# Design review: a minibinder for a DUF3181 family protein

The surface covered by the binder was a patch of strands, loops and helix on a DUF3181 family protein from Cyanophyceae, whose sequence here may be a single domain.

Target sequence: MSYSAPIEAIESLAANIGEAVYMDVAKWHLYLNDAKLHTLVAQRLYPIVEDDRISTSEINRVLQDIPIPLGAGRQQVPLLALIPETCINSLIRVLEDFQESF

Starting binder, 82 residues: SLEEDLEEIEKAKSEEELKRKAKEILEKKFKELGEDMEVEFGENDFDIFVKFGDIEAVEKIPDNDFRLIKRRIKARIEELSQ

Modelled complex:
């Protein structure tokens, strides 16, 4: 339903992002759903899908602005810095597939 | 060494001993990679909780077979040692 689409759409997008994208922290692959970051990332990326601005450049900009606390909270590293490029390619495909459901 | 770490996992005789040894080895490996990450296991399972800052990530280990669990943990240690 269109009036409920943002909530259900965000949850669907978040699930797909969370399974496709992981952070590489000390060689440990931490998928975004396991780290409970998938909903935030979906919320931040939704406007680029809605505005038809899906691109590596726009995705990188969004992920650059999400801080991840490392070193017991003493450092902040942009999420982009932790995500392998292959996951960025997967994320593009997830967003494009999601956009087709509009 | 990697061989010594894998032998320690194989020698574990109980779930408690396996969890304790695996925690120590995994945390040591993370520290060697420059991260001070905490590892905890689930109380009634072998799910691996990795914690850093405010973030907690979990790897589900659905196996109930002690030997398969050891094999999965050893594979993780090998990955961190590459």
């Amino acid at each position: 339903m269109s009036y409920s689409a943002p909530i259900e759409a965000i949850e669907s997008l978040a699930a797909n992002i969370g399974e496709a994208v992981y952070m590489d922290v000390a060689k440990w692959h931490l998928y975004l759903n396991d780290a409970k970051l998938h909903t935030l990332v979906a919320q931040r990326l939704y406007p680029i899908v809605e505005d038809d601005r899906i691109s590596t450049s726009e995705i990188n900009r969004v992920l650059q602005d999400i801080p991840i606390p490392l070193g017991a909270g003493r450092q902040q590293v942009p999420l982009l810095a932790l995500i392998p490029e292959t996951c960025i390619n997967s994320l593009i495909r997830v967003l494009e597939d999601f956009q087709e459901s509009f | 060494s990697l061989e010594e770490d894998l032998e320690e996992i194989e020698k574990a005789k109980s779930e408690e001993e396996l969890k304790r040894k695996a925690k120590e080895i995994l945390e040591k490996k993370f520290k060697e990679l420059g991260e001070d990450m905490e590892v905890e296991f689930g109380e009634n399972d072998f799910d691996i909780f990795v914690k850093f800052g405010d973030i907690e990530a979990v790897e589900k280990i659905p196996d109930n077979d002690f030997r398969l669990i050891k094999r999965r943990i050893k594979a993780r240690i090998e990955e961190l040692s590459q």

All structures and effects on binding were computed by prediction, and none was measured. Each round mutated the parent sequence, the best design up to then, which was replaced only by a superior variant. Names such as D34 denote target residues, while binder residues go by position.

## Round 1

The mutations were L to I at position 33 (second helix), I to N at 48 (second strand) and L to A at 80 (third helix). The starting binder had no reliable placement, so their contacts were unknown. The variant was inferior by the score. It too lacked a placement, leaving no contacts to explain the result.

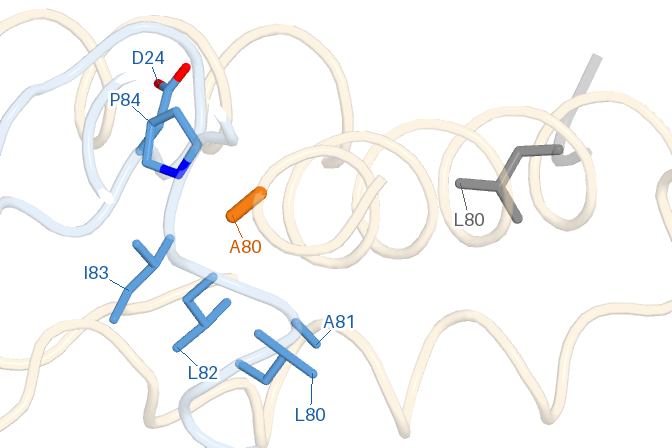
L to A at 80 near D24 and L82, with the old binder laid onto the new pose (old side chain gray, new orange, target blue). These views use one predicted model apiece and draw its polar contacts as dashes; the text goes by what most predictions agree on, which may be fewer bonds.

## Round 2

Still from the start, V became L at position 50 (second strand), E became T at 56 (third strand) and E became K at 79 (third helix), none with established contacts. By the score this was far superior, and it became the parent sequence.

A defined interface appeared. The L at 50 rested against W28, the T at 56 grazed D34, A35 and K36, and the K at 79 brushed K27. A longer hydrophobic side chain may have reached W28 better, and shedding an acid near D34 may have eased repulsion, but neither effect was isolated.

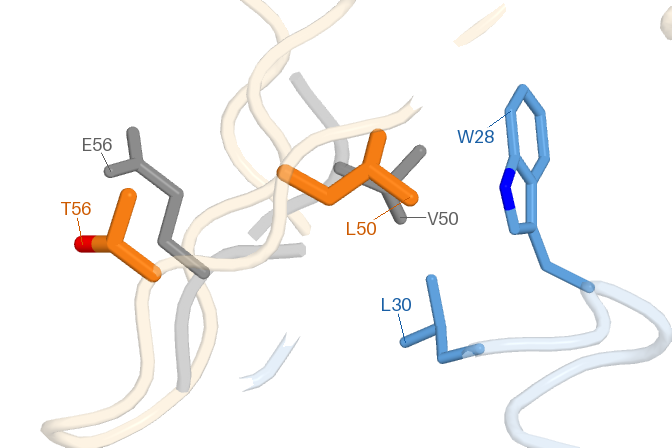
V to L at 50 and E to T at 56, with W28 and L30.

## Round 3

Two loop residues changed, G to F at position 34 and D to N at 54, along with L to M at 80. The originals had skimmed G71, skimmed P69, and leaned on K27 and W28, respectively. The result was far inferior by the score, with no dependable binding pose. The loop may have needed glycine's small size or flexibility.

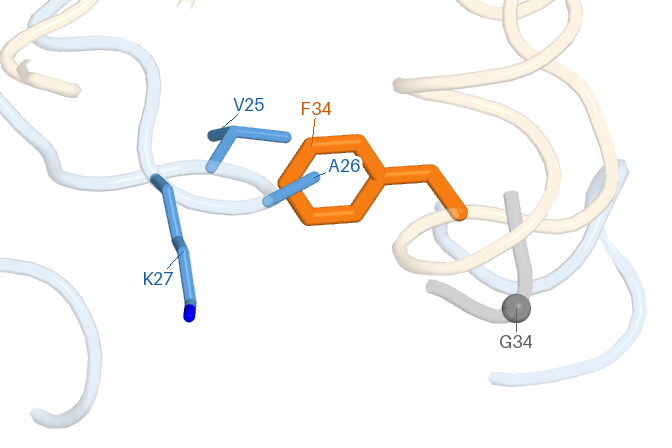
G to F at 34 near V25, A26 and K27, laid onto the earlier pose.

## Round 4

This round made F to L at position 30 (second helix), F to Y at 52 (second strand) and D to T at 54. The first ring had contacted A26 and W28, the second V25, L30 and L70, while the D grazed P69. The score rated the variant far inferior, and its placement became uncertain. Tyrosine's hydroxyl may have been costly among nonpolar neighbours.

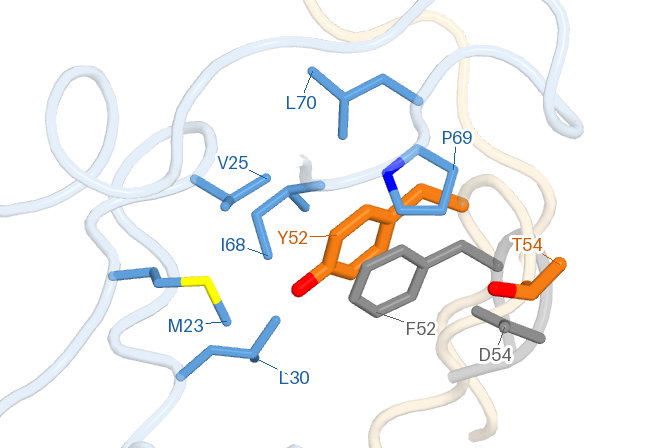
F to Y at 52 and D to T at 54, with V25, L30, P69 and L70.

## Round 5

D went to S at position 54, R to E at 76 (third helix) and L to F at 80. The D had lain at the edge of P69, the R against W28, and the L against K27 and W28. This design was far inferior by the score and could not be placed reliably. Changing two neighbours of W28 plausibly disturbed the fit around its ring.

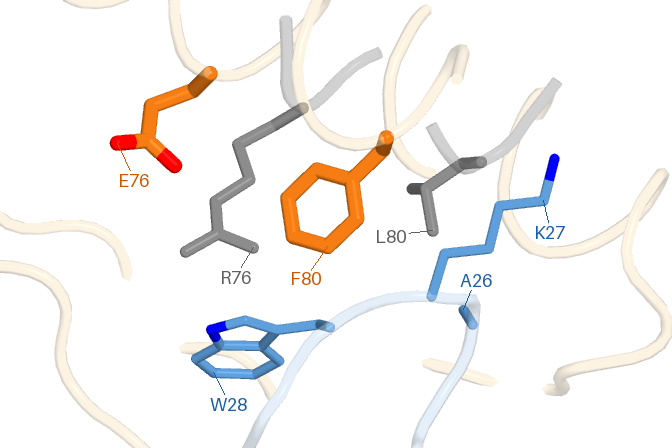
L to F at 80 and R to E at 76, with A26, K27 and W28.

## Round 6

The mutations were S to G at position 1, D to N at 45 and E to V at 59 (third strand). Only the E had touched the target steadily, packing against W28 and hydrogen-bonding to it. The variant proved far superior by the score and took over as the parent sequence.

Valine kept the packing without the hydrogen bond. Position 50 gained contact with L30, 55 with L37 and 58 with D34, while 30 and 33 lost packing against A26, and 33 also against K27. Valine favors strands and suits a nonpolar ring, so it may have seated the third strand better, although the other mutations could have contributed.

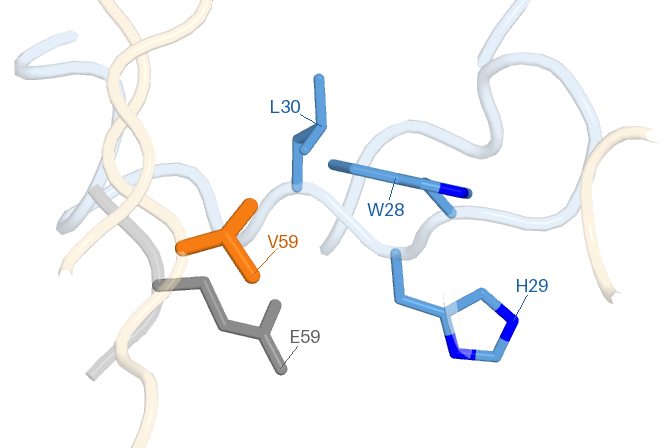
E to V at 59, with W28, H29 and L30.

## Round 7

L became V at position 33, D became E at 36 and F became I at 52. The L had grazed A26, the D had no steady partner, and the F had covered L30, P69 and L70. By the score, the variant was inferior.

The new E formed a salt bridge with R74 and a backbone hydrogen bond with A72, but the I reached only L70. Position 35 also lost L70 and G71. The new contacts apparently did not repay those losses.

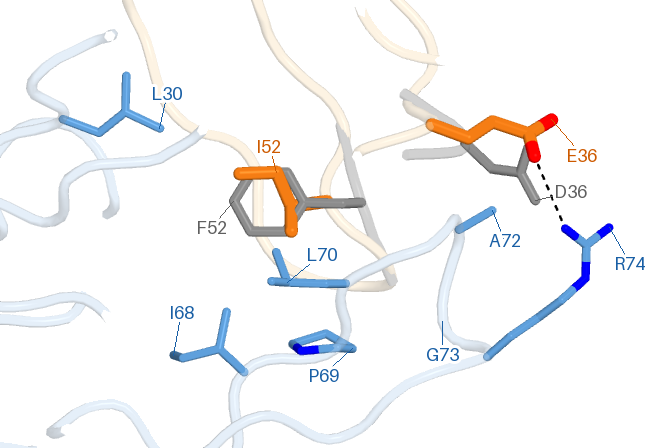
F to I at 52 and D to E at 36, with L30, L70, A72 and R74.

## Round 8

Here F changed to I at position 30, L to F at 33 and E to K at 35. The F had rested on W28, the L had brushed A26, and the loop's E had contacted L70 and hydrogen-bonded to the G71 backbone. The outcome was far inferior by the score, without a credible pose. Lysine cannot accept a hydrogen bond through its side chain as glutamate can, one possible cause.

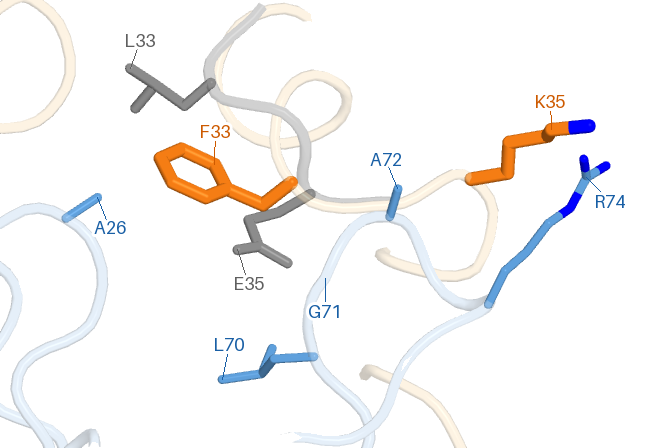
E to K at 35 and L to F at 33, laid onto the earlier pose near A26, L70 and G71.

## Round 9

The changes were L to F at position 26 (second helix), D to H at 36 and V to M at 58 (third strand). The L had touched W28, the D nothing consistently, and the V had lain against D34, sharing a backbone hydrogen bond. The score judged this far inferior. No reliable pose remained, perhaps because larger residues crowded W28 or unsettled the strand.

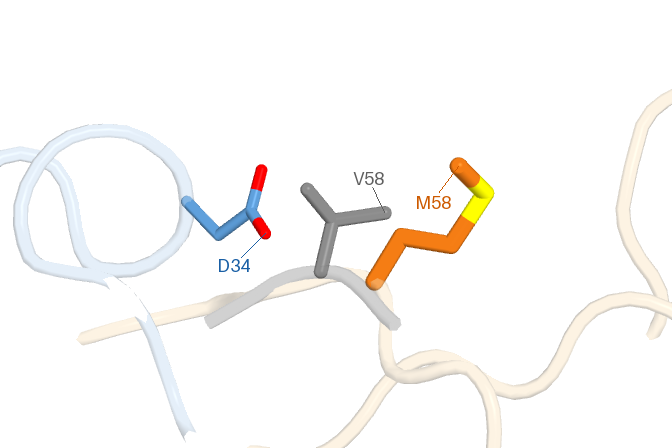
V to M at 58, with D34.

## Round 10

L went to I at position 33, I to F at 48 and K to R at 79, replacing a light touch on A26 and packing against W28 and K27, respectively. This variant was inferior by the score.

The F still met W28, and the R packed there too while hydrogen-bonding to the K27 backbone. However, positions 55, 57 and 58 lost packing against L37, L30 and D34. Extra bulk near W28 may have displaced the third strand.

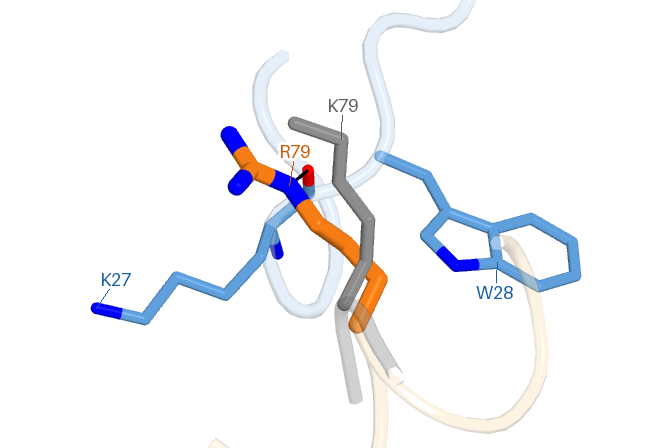
K to R at 79, with K27 and W28.

## Round 11

The mutations were L to F at position 50, F to Y at 52 and R to P at 76. The L had bridged W28 and L30, the F had covered L30, P69 and L70, and the R had met W28 through packing and a backbone hydrogen bond. By the score the design was far inferior, and its pose was unresolved. Proline could have distorted the helix, or the enlarged strand residues may have fitted poorly.

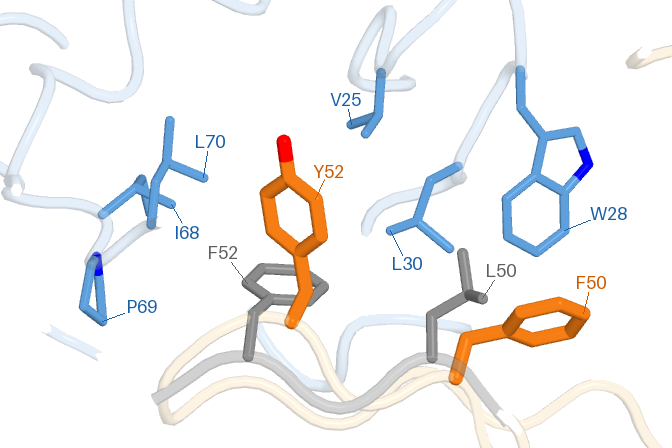
F to Y at 52 and L to F at 50, with W28, L30 and L70.

## Round 12

I became V at position 48, L became W at 50 and R became V at 76. All three originals had contacted W28, and the L also L30. The variant came out far inferior by the score, with no trustworthy placement. Shrinking two side chains while enlarging another probably spoiled the pocket for W28.

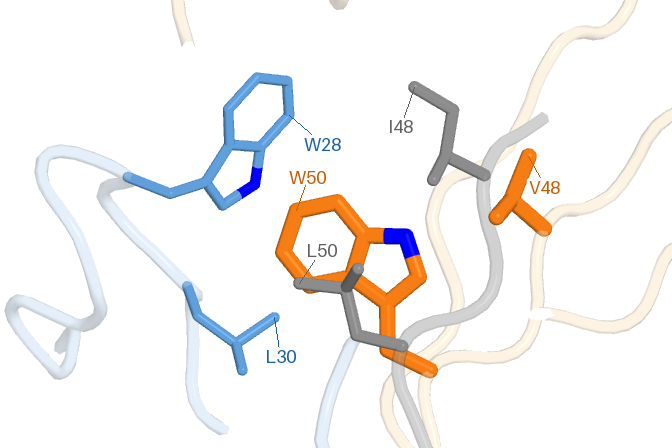
L to W at 50 and I to V at 48, with W28 and L30.

## Round 13

This round made G to A at position 34, F to H at 52 and I to V at 55 (third strand). The G had shared a backbone hydrogen bond with A72, the F had covered L30, P69 and L70, and the I had touched L37, I68 and P69. The score found it far inferior, and no firm pose emerged. A more polar ring and a shorter side chain may have covered this hydrophobic patch poorly.

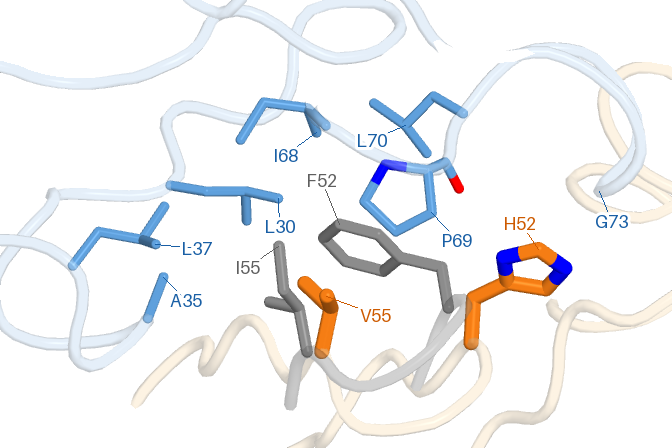
I to V at 55 and F to H at 52, laid onto the earlier pose near L30, L37 and P69.

## Round 14

F changed to W at position 52, I to L at 55 and K to L at 79. The F had reached L30, P69 and L70, the I had reached L37, I68 and P69, and the K had rested on K27. The result was inferior by the score.

The W packed against P69 and hydrogen-bonded to its backbone but gave up L30 and L70. Position 55 lost L37, while 79 added W28. Losing three leucine contacts seemingly outweighed the gains.

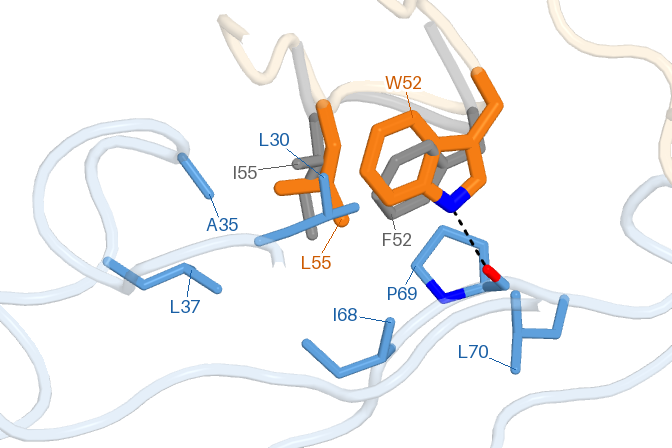
I to L at 55 and F to W at 52, with L30, L37, P69 and L70.

## Round 15

The changes were F to P at position 30, G to A at 34 and K to R at 79, whose partners had been W28, the A72 backbone and K27. Far inferior by the score, this variant had no dependable pose. Arginine at 79 had allowed one in round 10, so the helix-breaking proline or the lost glycine seemed likelier causes.

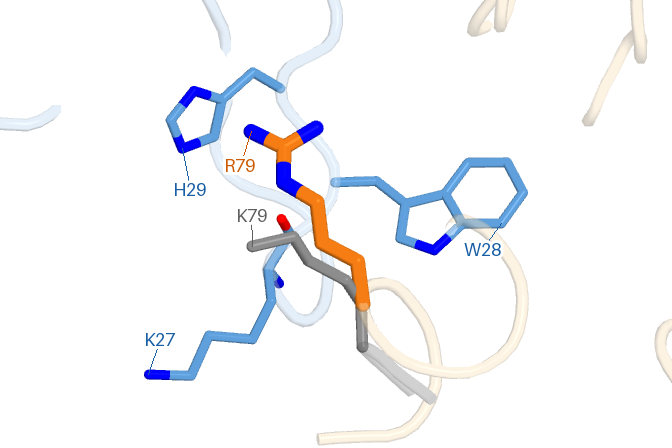
K to R at 79, laid onto the earlier pose near K27, W28 and H29.

## Round 16

Along the third strand, T became E at position 56, A became L at 57 and V became H at 58. The T had skimmed D34 and A35, the A had nestled against L30 and A35, and the V had paired with D34. By the score this was far inferior, and its placement was uncertain. Added bulk, or an acid restored near D34, may have kept the strand away.

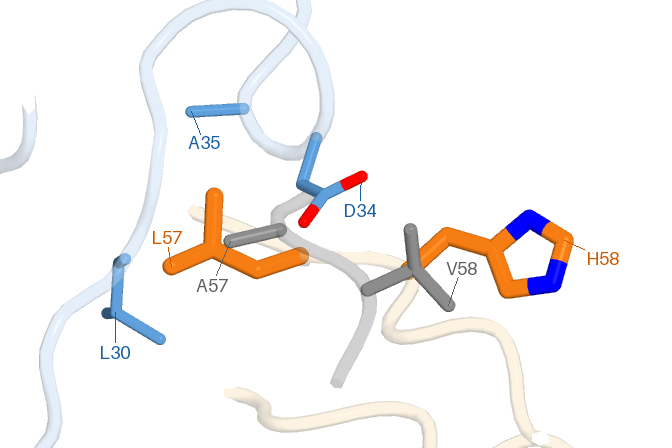
A to L at 57 and V to H at 58, with L30, D34 and A35.

## Round 17

L went to Y at position 26, F to M at 52 and K to D at 79. The L had touched W28, the F had touched L30, P69 and L70, and the K had touched K27. The design was far inferior by the score.

The Y kept W28 and the D made a backbone hydrogen bond with K27, but the M traded P69 and L70 for V25. Hydrogen bonds from position 35 to G71 and from 76 to W28 disappeared, while 30, 33 and 35 gained A26. The binder seemed to have shifted into a poorer fit.

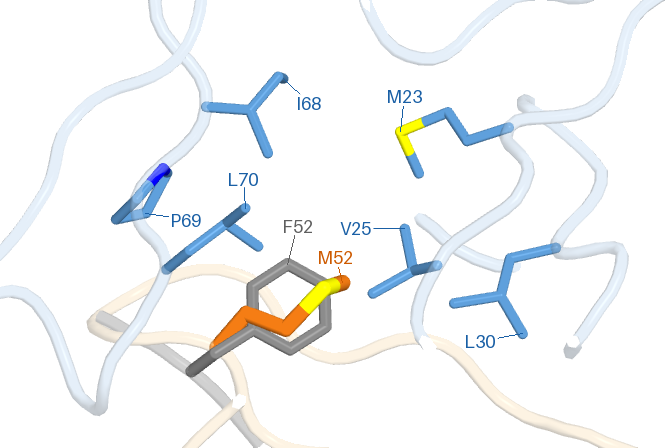
F to M at 52, with V25, L30, P69 and L70.

## Round 18

The mutations were F to W at position 30, A to H at 57 and K to V at 60. The F had contacted W28, the A had contacted L30 and A35, and the loop's K had formed a salt bridge with D34. The score ranked the variant far inferior, and it lacked a reliable pose. Crowding and the missing positive charge were both plausible reasons.

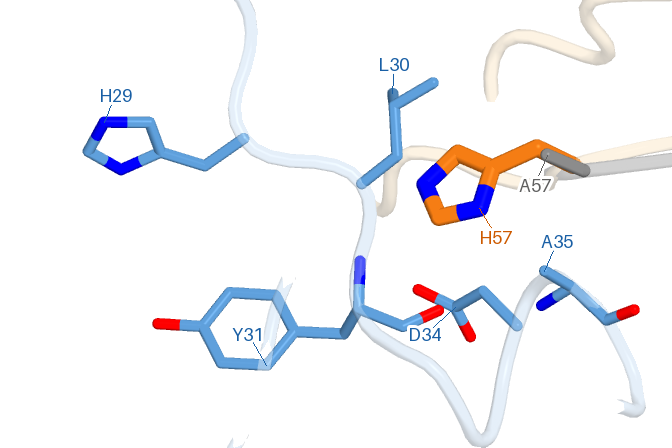
A to H at 57, with L30, D34 and A35.

## Round 19

M became Y at position 37 (loop), T became A at 56 and L became V at 80. The M had grazed L70, the T had grazed D34 and A35, and the L had rested on W28. This was far inferior by the score.

The Y packed against V25 and the A kept the same light contacts, but the V only brushed A26 and W28. Position 35 lost L70 and G71. Looser packing at W28 and a disturbed loop could explain the decline.

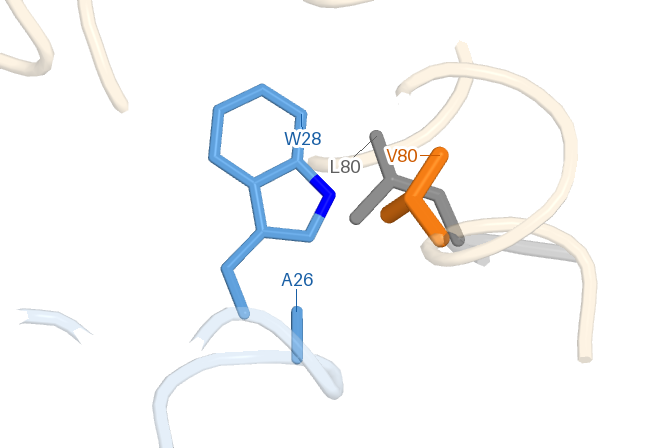
L to V at 80, with A26 and W28.

## What the predictions favor

The best design came from round 6 and carried the mutations of rounds 2 and 6. It was far superior to the start by the score, with a confidently predicted interface.

Final sequence: GLEEDLEEIEKAKSEEELKRKAKEILEKKFKELGEDMEVEFGENNFDIFLKFGDITAVVKIPDNDFRLIKRRIKARIEKLSQ

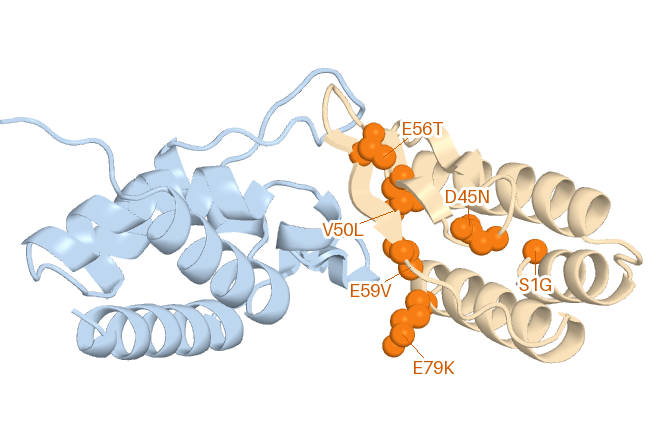
The final complex, with the target pale blue, the binder pale orange and side chains changed from the start as orange spheres.

Because mutations always came in threes, preferences at single positions are inferences. The predictions favor enclosing W28 with nonpolar side chains: L at binder positions 26, 50 and 80, F at 30, I at 48 and V at 59. R at 76 completed that pocket, with K at 79 against neighbouring K27.

On the hydrophobic patch of L30, L37, I68, P69 and L70, they favor F at 52, I at 55 and a small A at 57. Polar anchoring came from the backbone at 58 and K at 60, both meeting D34, and from G at 34 and E at 35, meeting A72 and G71.

The predictions argue against resizing the residues around W28, replacing the F at 52, crowding the third strand, putting proline in the helices, and trading hydrophobic coverage for an extra hydrogen bond or salt bridge.